Biochemist: What is the target, and where does the binder sit?

Structural biologist: It is a pyridoxamine 5'-phosphate oxidase from Streptosporangiales. A three-helix, 64-residue minibinder lies across its helices, strands and loops, on a site mixing nonpolar and charged patches. Every binding effect here is a prediction from computed structures, not a measurement.

Biochemist: The target sequence is: MPLDSSGLKVLTREECLRLLSSAAIGRIVFTDRALPAVQPVNFCLDGDSIVIRTAAGSKLAAATRQAVVAFEADEFDRETRTGWSVTAVGHARAVQDPDEVARLSGLPLRPWAPGSRDHYVVVQTEQVSGRMIPGRPARDRHLVREGRSSADRSLLRQER

The starting binder, our initial parent sequence, is: SEEEEKLSEAKTDLKRIITKYQMRYVDYDKEFDKLFDEAMKVKSPEEFEKTKKKVKKFIDKAEQ

Structure prediction before any mutation:
């Protein structure tokens, strides 16, 4: 995997989309009255598209009508000193078709706040880029022993 | 449905774990890719548990 000038691994589109599919929280960046706005959102992928559940009439819903936006998600783990960041740029749209709304309501998107309704914004991943901070190769890890976190143990537990 | 949402959330969590350990154990990059692909294709709780066991077993191996 190629490295950039800072020694970070440069991710392919496919790697970026896989990483996005492993996350549930990101940030949408849009223009609000000529100023940049950044809003944390729950999201998931639907194919190659980023899907966000939001409230009707929100600044996000208003600002995403036929606009180019950015979206960023990341994961960093201080225990392993590894992480990744993916940025997508593309057109956003508010979903209006009732059949599309019905289909999207099956996605694992919890309401962001109480009272949220079935309003969806879709961001196309027209441009995607990402970077990764890799772990040390096996020959180097004997110098610093890393353990499995408590959260990982809970998720990997053999339960019925 | 609620069951489909729970499975999708569990799959996302499993993919996050796979990616975390893939980044930690870079020598096993291809093996973790295969586990990730398997996790993406899970369509039932039974398949999920099978894949989860494979992931745990491989991570245990990589830590030795």
């Amino acid at each position: 995997m190629p490295l950039d000038s800072s020694g970070l691994k440069v991710l392919t589109r496919e790697e970026c989309l896989r990483l996005l599919s492993s996350a549930a929280i990101g940030r949408i960046v849009f223009t609000d009255r000529a100023l940049p706005a950044v809003q944390p959102v729950n999201f998931c992928l639907d194919g190659d598209s980023i899907v966000i559940r939001t409230a009707a009439g929100s600044k996000l819903a208003a600002a995403t009508r036929q606009a180019v936006v950015a979206f960023e998600a990341d994961e960093f783990d201080r225990e392993t000193r590894t992480g990744w960041s993916v940025t997508a740029v593309g057109h956003a749209r508010a979903v209006q078709d009732p059949d599309e709304v019905a289909r999207l309501s099956g996605l694992p998107l919890r309401p962001w706040a109480p009272g949220s309704r079935d309003h969806y914004v879709v961001v196309q991943t027209e441009q995607v880029s990402g970077r990764m901070i890799p772990g040390r190769p096996a020959r180097d890890r004997h110098l610093v022993r890393e353990g499995r976190s408590s959260a990982d143990r809970s998720l990997l537990r053999q339960e019925r | 449905s609620e069951e489909e949402e729970k499975l999708s959330e569990a799959k996302t969590d499993l993919k996050r774990i796979i990616t975390k350990y893939q980044m930690r154990y870079v020598d096993y990059d291809k093996e973790f890719d295969k586990l990730f692909d398997e996790a993406m294709k899970v369509k039932s709780p039974e398949e999920f548990e099978k894949t989860k066991k494979k992931v745990k077993k491989f991570i245990d191996k990589a830590e030795q």

Substituted residues are always the binder's, and their partners the target's. The first mutant changes glutamate 5 to asparagine, arginine 16 to methionine and glutamate 63 to aspartate. In helix 1, Glu5 grazes Pro108, while Arg16 meets Glu75 and pairs with Asp152. In helix 3, Glu63 bonds to Arg145 and Arg148. Does this improve or worsen binding?

Structural biologist: It greatly worsens predicted binding. Asn5 still grazes Pro108, but Met16 and Asp63 keep only faint contacts. The lost salt bridges may be responsible.

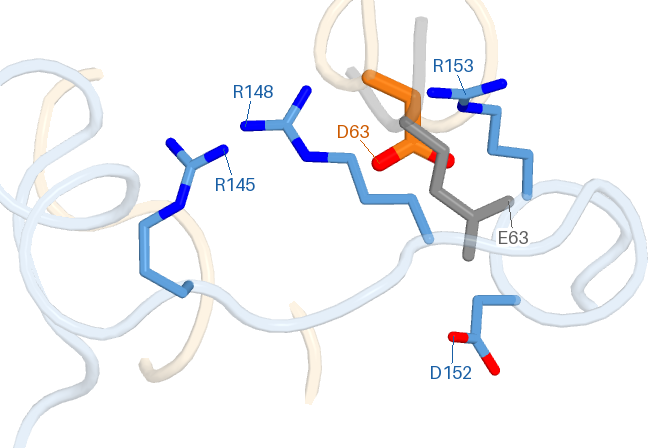
Glutamate 63 to aspartate near target Arg145 and Arg148, with the old side chain gray, the new orange and target residues blue. In every panel, a dashed line is a polar contact in that particular model; some don't hold up in repeat predictions, and the text doesn't count them.

Biochemist: Take isoleucine 17 to arginine, tyrosine 21 to aspartate, methionine 23 to valine and aspartate 60 to glutamine. Ile17 touches Leu155 and Leu156, Tyr21 bonds to Asp152, Met23 rests against Trp84 and Met132, and Asp60 pairs with Arg148. Is this likely to be stickier?

Structural biologist: No, it is predicted to be far less sticky, with no reliable bound arrangement. Putting charge beside leucines, and an acid beside Asp152, plausibly hurts.

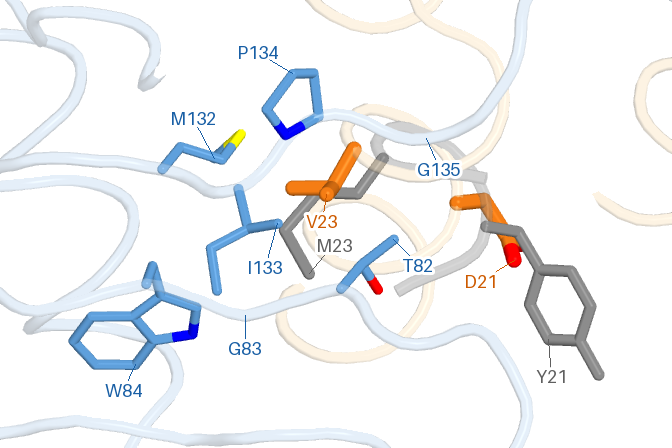
Methionine 23 to valine and tyrosine 21 to aspartate, with target Trp84 and Met132.

Biochemist: Say we change threonine 12 to alanine, aspartate 13 to glutamine, lysine 20 to alanine and valine 26 to glutamate. Thr12 touches Ser22 and Ala23, Asp13 meets Leu155, Lys20 pairs with Asp77 and Asp152, and loop residue Val26 lies against Gly135 and Pro137. Gain, loss or no real change?

Structural biologist: A large predicted loss. The binder's placement becomes uncertain, perhaps because packing and charge pairing are disturbed together.

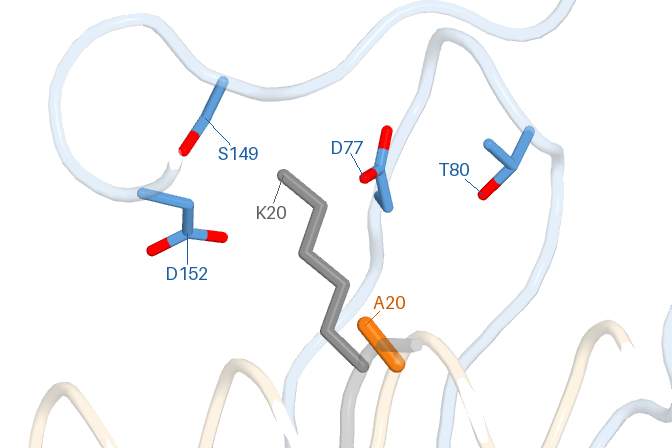
Lysine 20 to alanine, with target Asp77 and Asp152.

Biochemist: In helix 2, Phe36 leans against Arg18. Predict the effect of phenylalanine 36 to leucine on complex formation.

Structural biologist: It is predicted to be strongly disfavoured, and no dependable complex emerges. An aromatic face can stack against arginine's flat, charged end, an interaction leucine probably cannot replace.

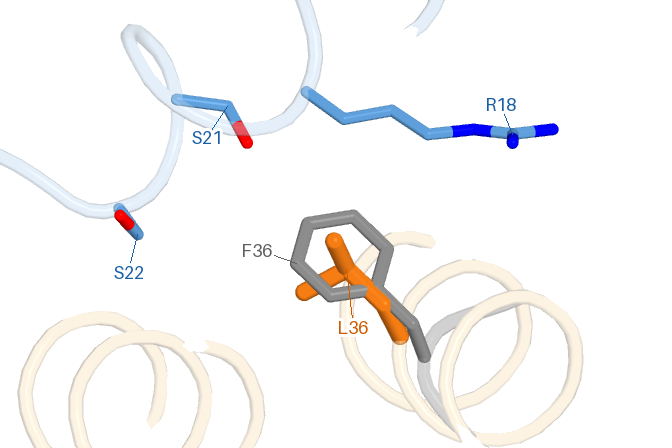
Phenylalanine 36 to leucine, with target Arg18, Ser21 and Ser22.

Biochemist: Ser8, early in helix 1, touches Pro108. Is serine 8 to tyrosine harmful or helpful?

Structural biologist: Helpful, according to the prediction. Tyr8 keeps Pro108, reaches Cys44 and Leu107, and hydrogen-bonds to the Leu45 backbone. Its ring seems to fill nonpolar space beyond serine's reach. This becomes the parent sequence.

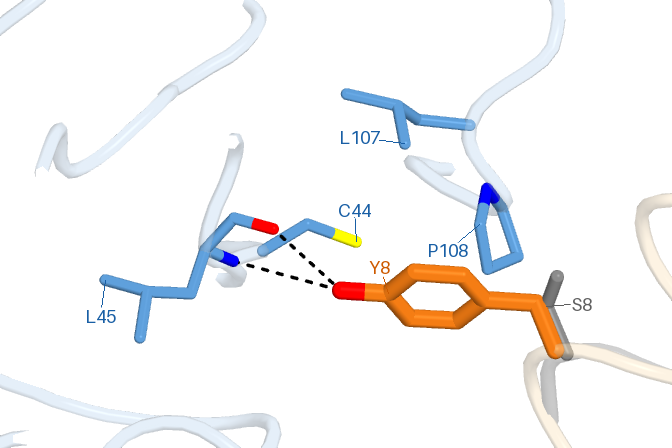
Serine 8 to tyrosine, with target Cys44, Leu45, Leu107 and Pro108.

Biochemist: Consider threonine 12 to alanine, methionine 23 to lysine and valine 26 to lysine. Thr12 meets Ser22 and Ala23, Met23 meets Trp84 and Met132, and Val26 meets Pro134, Gly135 and Pro137. Beneficial, detrimental or neutral?

Structural biologist: Severely detrimental in the prediction, which cannot place the binder with confidence. Trimming Thr12 while adding charges at nonpolar contacts may cost too much packing.

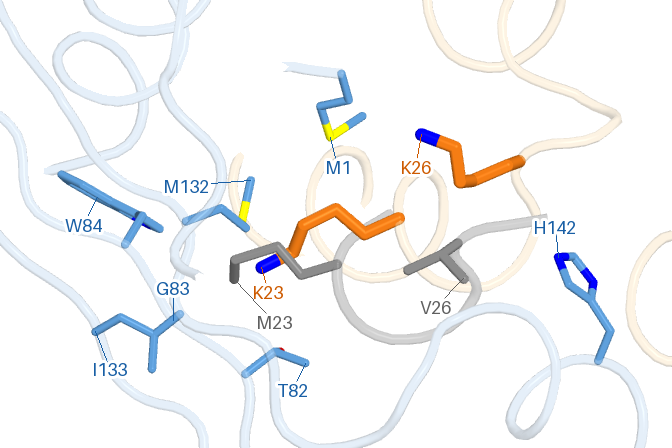
Methionine 23 and valine 26 to lysine, with target Trp84 and Met132.

Biochemist: What about isoleucine 17 to phenylalanine, aspartate 37 to arginine, methionine 40 to tryptophan and alanine 62 to serine? Ile17 contacts Asp152, Leu155 and Leu156, and Asp37 pairs with Arg18. Met40 skims Ser21, and Ala62 skims Arg141. Does binding improve or worsen?

Structural biologist: Modelled binding worsens sharply. Trp40 reaches Arg18 and Ser62 bonds to Arg141, but Phe17 keeps only Leu155 and Arg37 has no steady partner. Reversing the charge facing Arg18 probably contributes.

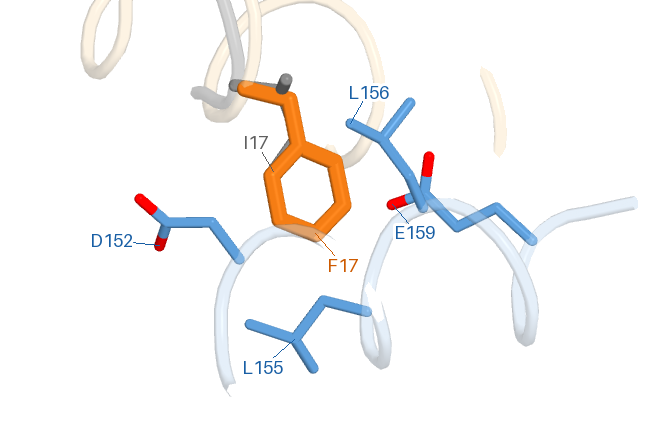
Isoleucine 17 to phenylalanine, with target Asp152, Leu155 and Leu156.

Biochemist: Now glutamate 5 to lysine, lysine 56 to leucine and glutamate 63 to aspartate. Glu5 touches Pro108, while Lys56 sits near the similarly charged Arg148, which pairs with Glu63. Is this likely stickier?

Structural biologist: Yes, it is predicted to be stickier. Lys5 bonds to the Ser105 backbone and runs along Gly106 to Pro108. Leu56 meets Arg153 and Leu156, and Asp63 keeps the salt bridge. Added packing and relieved repulsion could both help. All three join the parent sequence.

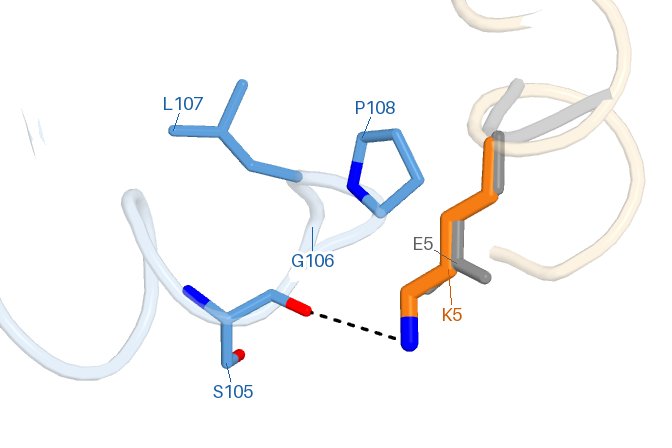
Glutamate 5 to lysine, with target Ser105 through Pro108.

Biochemist: Say we change lysine 5 to arginine, arginine 16 to glutamate, alanine 62 to methionine and aspartate 63 to threonine. Lys5 and Asp63 hold those same partners, Arg16 touches Glu75, and Ala62 grazes Arg141. Gain, loss or no real change?

Structural biologist: A large computed loss. Arg5 lacks the Ser105 bond, Met62 makes only glancing contacts, and Thr63 trades its salt bridge for contact with Gly147. Glu16 sits beside Glu75, which likely repels it.

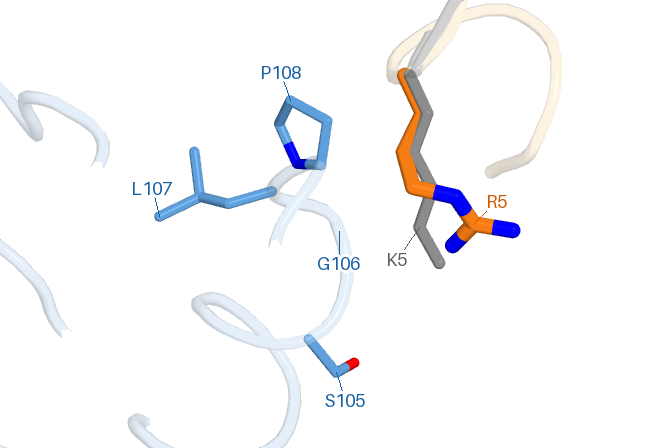
Lysine 5 to arginine, with target Ser105 through Pro108.

Biochemist: Take lysine 5 to glutamate, lysine 20 to alanine, methionine 23 to isoleucine and aspartate 63 to glutamine. Their present partners include Ser105, Asp152, Trp84 and Arg148, respectively. What happens to complex formation?

Structural biologist: It is predicted to be about the same, so the parent sequence stays. Glu5 keeps only Pro108, and Ala20 and Gln63 disengage. Ile23 retains Trp84, Met132 and a backbone bond with Gly135. The lost salt bridges seem dispensable in this combination.

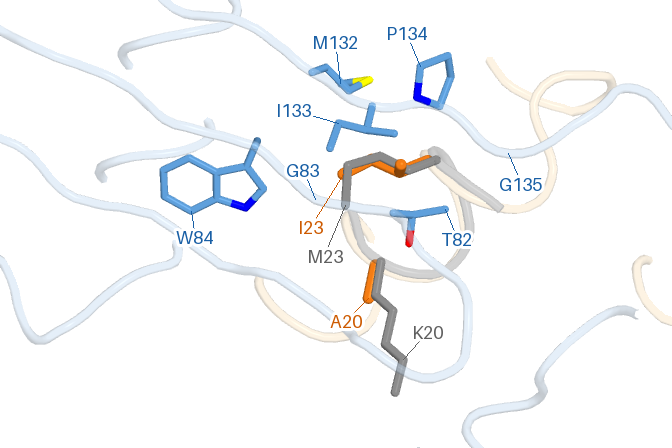
Methionine 23 to isoleucine and lysine 20 to alanine, with target Trp84, Met132 and Gly135.

Biochemist: Consider lysine 20 to arginine, methionine 23 to tryptophan, phenylalanine 48 to isoleucine and aspartate 63 to asparagine. Lys20 pairs with Asp152, Met23 meets Trp84, Phe48 has no steady partner, and Asp63 pairs with Arg148. Harmful or helpful?

Structural biologist: Harmful, the prediction suggests. Arg20 adds salt bridges to Glu75 and Asp77, and Trp23 also reaches Glu75. But Ile48 and Asn63 are unengaged, and binder Lys5 loses its Ser105 bond. The bulkier residues may shift helix 1.

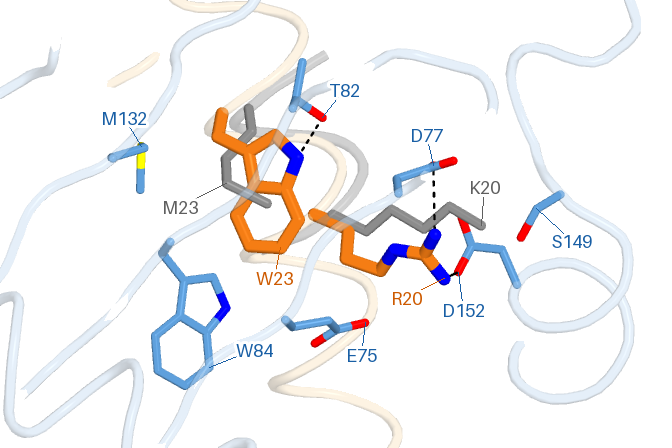
Methionine 23 to tryptophan and lysine 20 to arginine, with target Glu75, Asp77 and Trp84.

Biochemist: Choose a label for glutamate 9 to asparagine, leucine 14 to glycine, glutamate 49 to arginine and aspartate 60 to proline. Glu9 touches Pro108, Leu14 touches Leu156, Glu49 lies near Glu159, and Asp60 pairs with Arg148 and Arg153. Beneficial, detrimental or neutral?

Structural biologist: Highly detrimental as modelled, with no trustworthy binding position. Glycine and proline both destabilize helices, so the binder's fold may suffer.

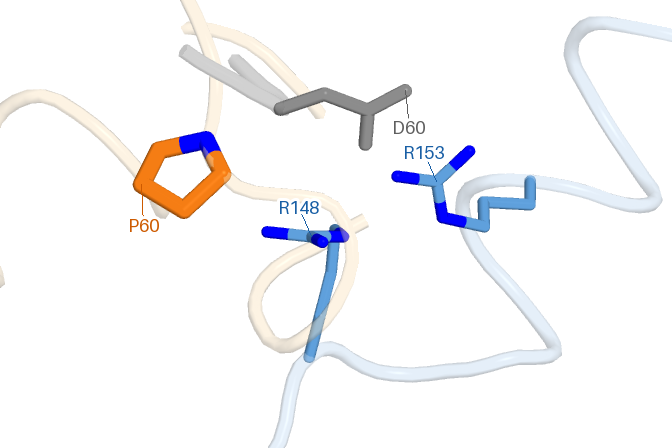
Aspartate 60 to proline, overlaid on the parent sequence's pose, with target Arg148 and Arg153.

Biochemist: Next come arginine 16 to glutamine, threonine 19 to histidine, methionine 23 to glycine and isoleucine 59 to threonine. Arg16 touches Glu75, Thr19 touches Leu19, Met23 covers Trp84 and Met132, and Ile59 skims Arg148. Does binding improve or worsen?

Structural biologist: Predicted binding worsens greatly. Gln16 bonds to Glu75, His19 adds Met132 and Thr59 skims Arg153, but Gly23 leaves Trp84 behind. Losing that side chain probably costs both packing and helix stability.

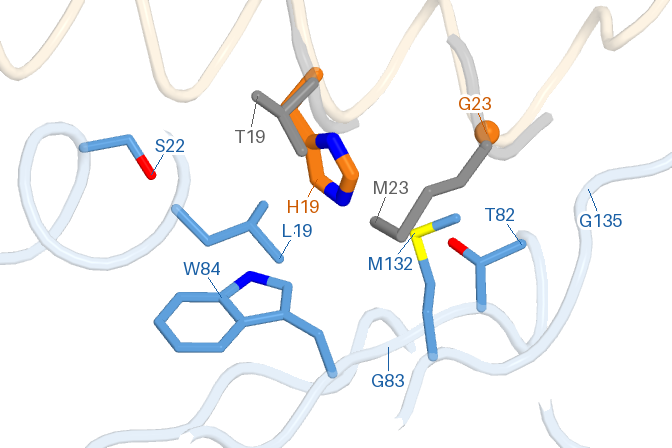
Methionine 23 to glycine and threonine 19 to histidine, with target Leu19, Trp84 and Met132.

Biochemist: Thr12 nestles against Ser22 and Ala23. Is threonine 12 to serine likely to make the binder stickier?

Structural biologist: No, it is expected to be less sticky. Ser12 bonds to the Ser22 backbone but loses the packing, suggesting that threonine's methyl group is worth more than the new bond.

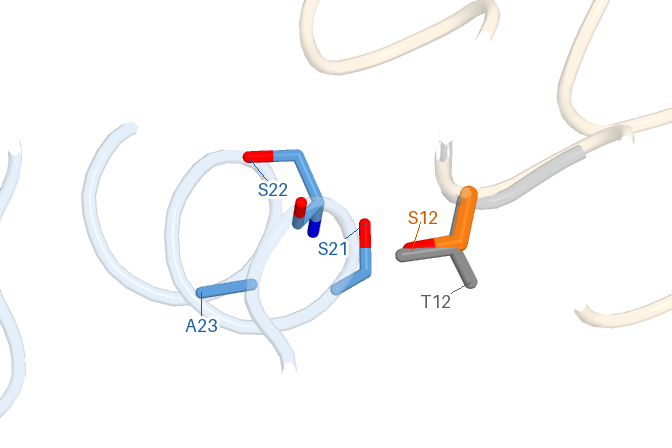
Threonine 12 to serine, with target Ser21, Ser22 and Ala23.

Biochemist: Say we change tyrosine 8 to phenylalanine, tyrosine 21 to leucine, arginine 24 to histidine and aspartate 37 to glutamine. Tyr8 bonds to Leu45, and Tyr21 to Ser149 and Asp152. Arg24 pairs with Asp77, and Asp37 with Arg18. Gain, loss or no real change?

Structural biologist: A predicted loss. Phe8 keeps the ring's packing and His24 touches Thr80, but those hydrogen bonds and salt bridges all disappear, which probably matters collectively.

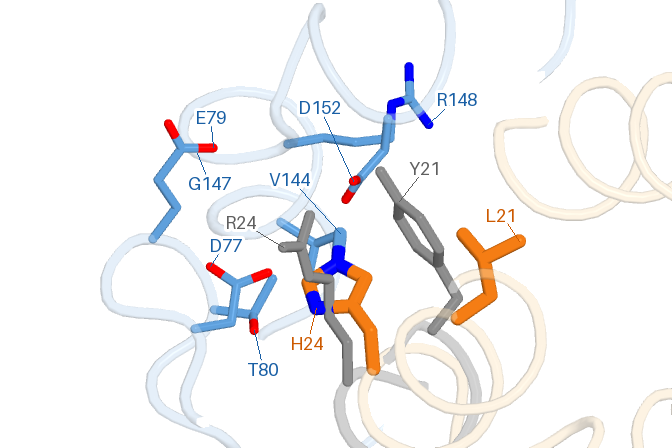
Arginine 24 to histidine and tyrosine 21 to leucine, with target Asp77, Thr80 and Asp152.

Biochemist: Take leucine 14 to tryptophan, lysine 20 to asparagine, aspartate 27 to tryptophan and isoleucine 59 to aspartate. Leu14 meets Leu156, Lys20 pairs with Asp152, Asp27 bonds to the Ala138 backbone, and Ile59 grazes Arg148. How does complex formation fare?

Structural biologist: It is predicted to be heavily disfavoured. No convincing arrangement emerges, so contacts cannot explain it, though the tryptophans might crowd the interface.

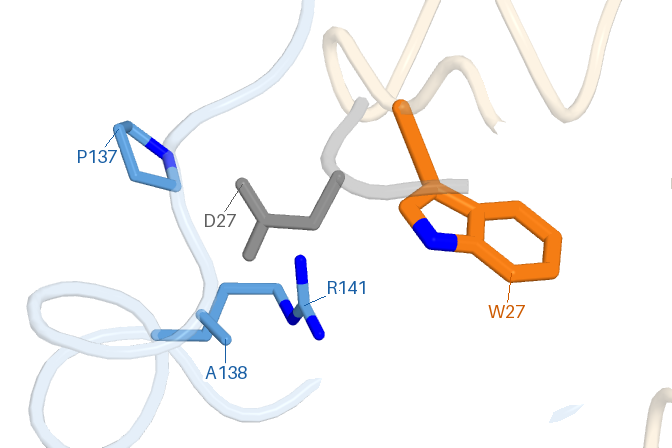
Aspartate 27 to tryptophan, overlaid on the parent sequence's pose, with target Pro137, Ala138 and Arg141.

Biochemist: Consider threonine 19 to alanine, methionine 23 to histidine, valine 26 to threonine and alanine 62 to valine. Thr19 touches Leu19, Met23 covers Trp84 and Met132, Val26 meets Pro134 and Gly135, and Ala62 skims Arg141. Harmful or helpful?

Structural biologist: Helpful, as computed. Ala19 eases away from target Leu19, which His23 now reaches while keeping Trp84 and Met132. Binder Thr26 and Arg24 form backbone bonds with Arg136, as Val62 does with Arg141. Closer pairing with the target's loop may explain the gain. All four enter the parent sequence.

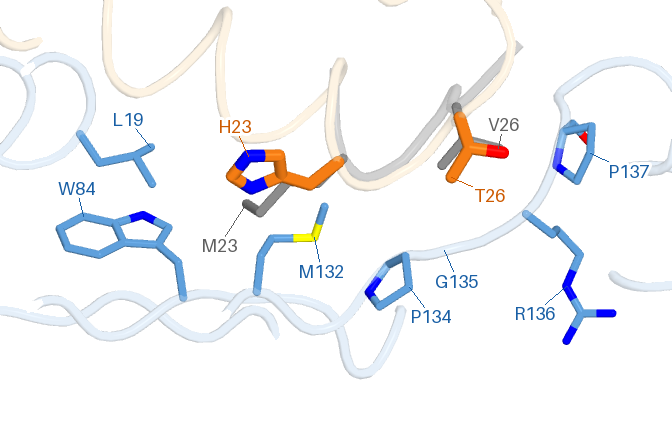
Methionine 23 to histidine and valine 26 to threonine, with target Leu19, Trp84, Met132 and Arg136.

Biochemist: Choose a label for lysine 5 to glutamate, threonine 12 to isoleucine and histidine 23 to methionine. Lys5 bonds to Ser105, Thr12 touches Ser22 and Ala23, and His23 meets Leu19, Trp84 and Met132. Beneficial, detrimental or neutral?

Structural biologist: Detrimental, by prediction. Glu5 pairs with Arg110, but Ile12 loses Ala23, Met23 loses Leu19, and binder Tyr8 leaves Cys44, Leu45 and Leu107. The start of helix 1 may be displaced.

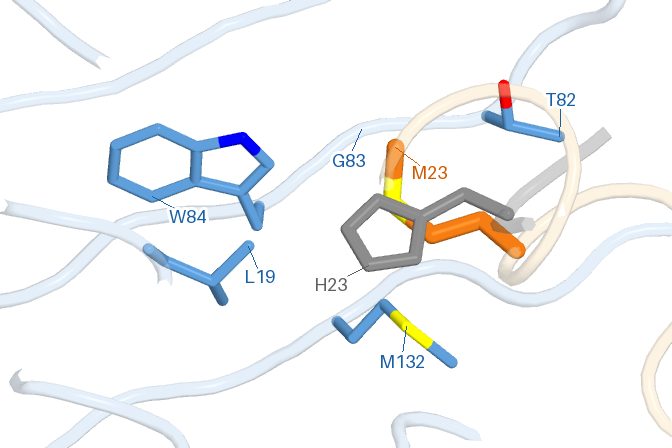
Histidine 23 to methionine, with target Leu19, Trp84 and Met132.

Biochemist: What about lysine 5 to glutamate, histidine 23 to lysine and glutamine 64 to serine? Lys5 and His23 have the partners I just named, and terminal Gln64 grazes Arg141. Does binding improve or worsen?

Structural biologist: Modelled binding worsens. Ser64 gains a backbone bond to Arg141, but Glu5 keeps only Pro108. Lys23 loses Leu19 and brings charge against Trp84 and Met132, which may be costly.

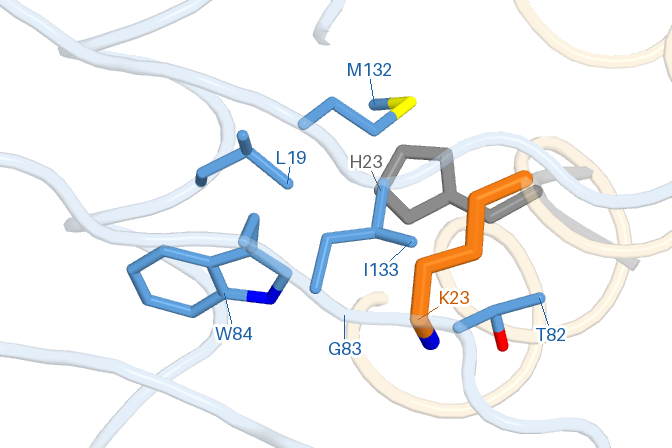
Histidine 23 to lysine, with target Leu19, Trp84 and Met132.

Biochemist: Which design is best overall?

Structural biologist: The parent sequence carrying Lys5, Tyr8, Ala19, His23, Thr26, Leu56, Val62 and Asp63. It is predicted to be far better than the start, with a confidently modelled interface.

Its sequence is: SEEEKKLYEAKTDLKRIIAKYQHRYTDYDKEFDKLFDEAMKVKSPEEFEKTKKKVLKFIDKVDQ

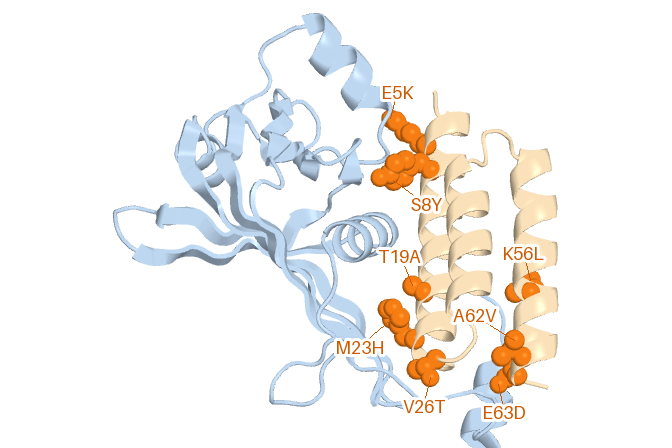
The final complex, with the target pale blue, the binder pale orange and side chains that differ from the start as orange spheres.

Biochemist: So what does this target want from a binder?

Structural biologist: Single substitutions give the clearest guidance. The predictions favor tyrosine at binder position 8 for the patch around Cys44 and Leu107, threonine at 12 against Ser22 and Ala23, and an aromatic ring at 36 against Arg18.

Combined substitutions point more tentatively to lysine at 5 near Ser105, arginines at 16 and 24 facing Glu75 and Asp77, and aspartate at 37 facing Arg18. Position 23 seems to suit a medium-sized, largely uncharged side chain against Trp84 and Met132, with binder residues 23 to 27 hydrogen-bonding along the target loop from Gly135 to Arg139.

The predictions discourage trimming Thr12 or Phe36, placing like charges beside Glu75 or Arg18, and putting glycine or proline in the helices. They do not reliably reward extra salt bridges when packing elsewhere is lost.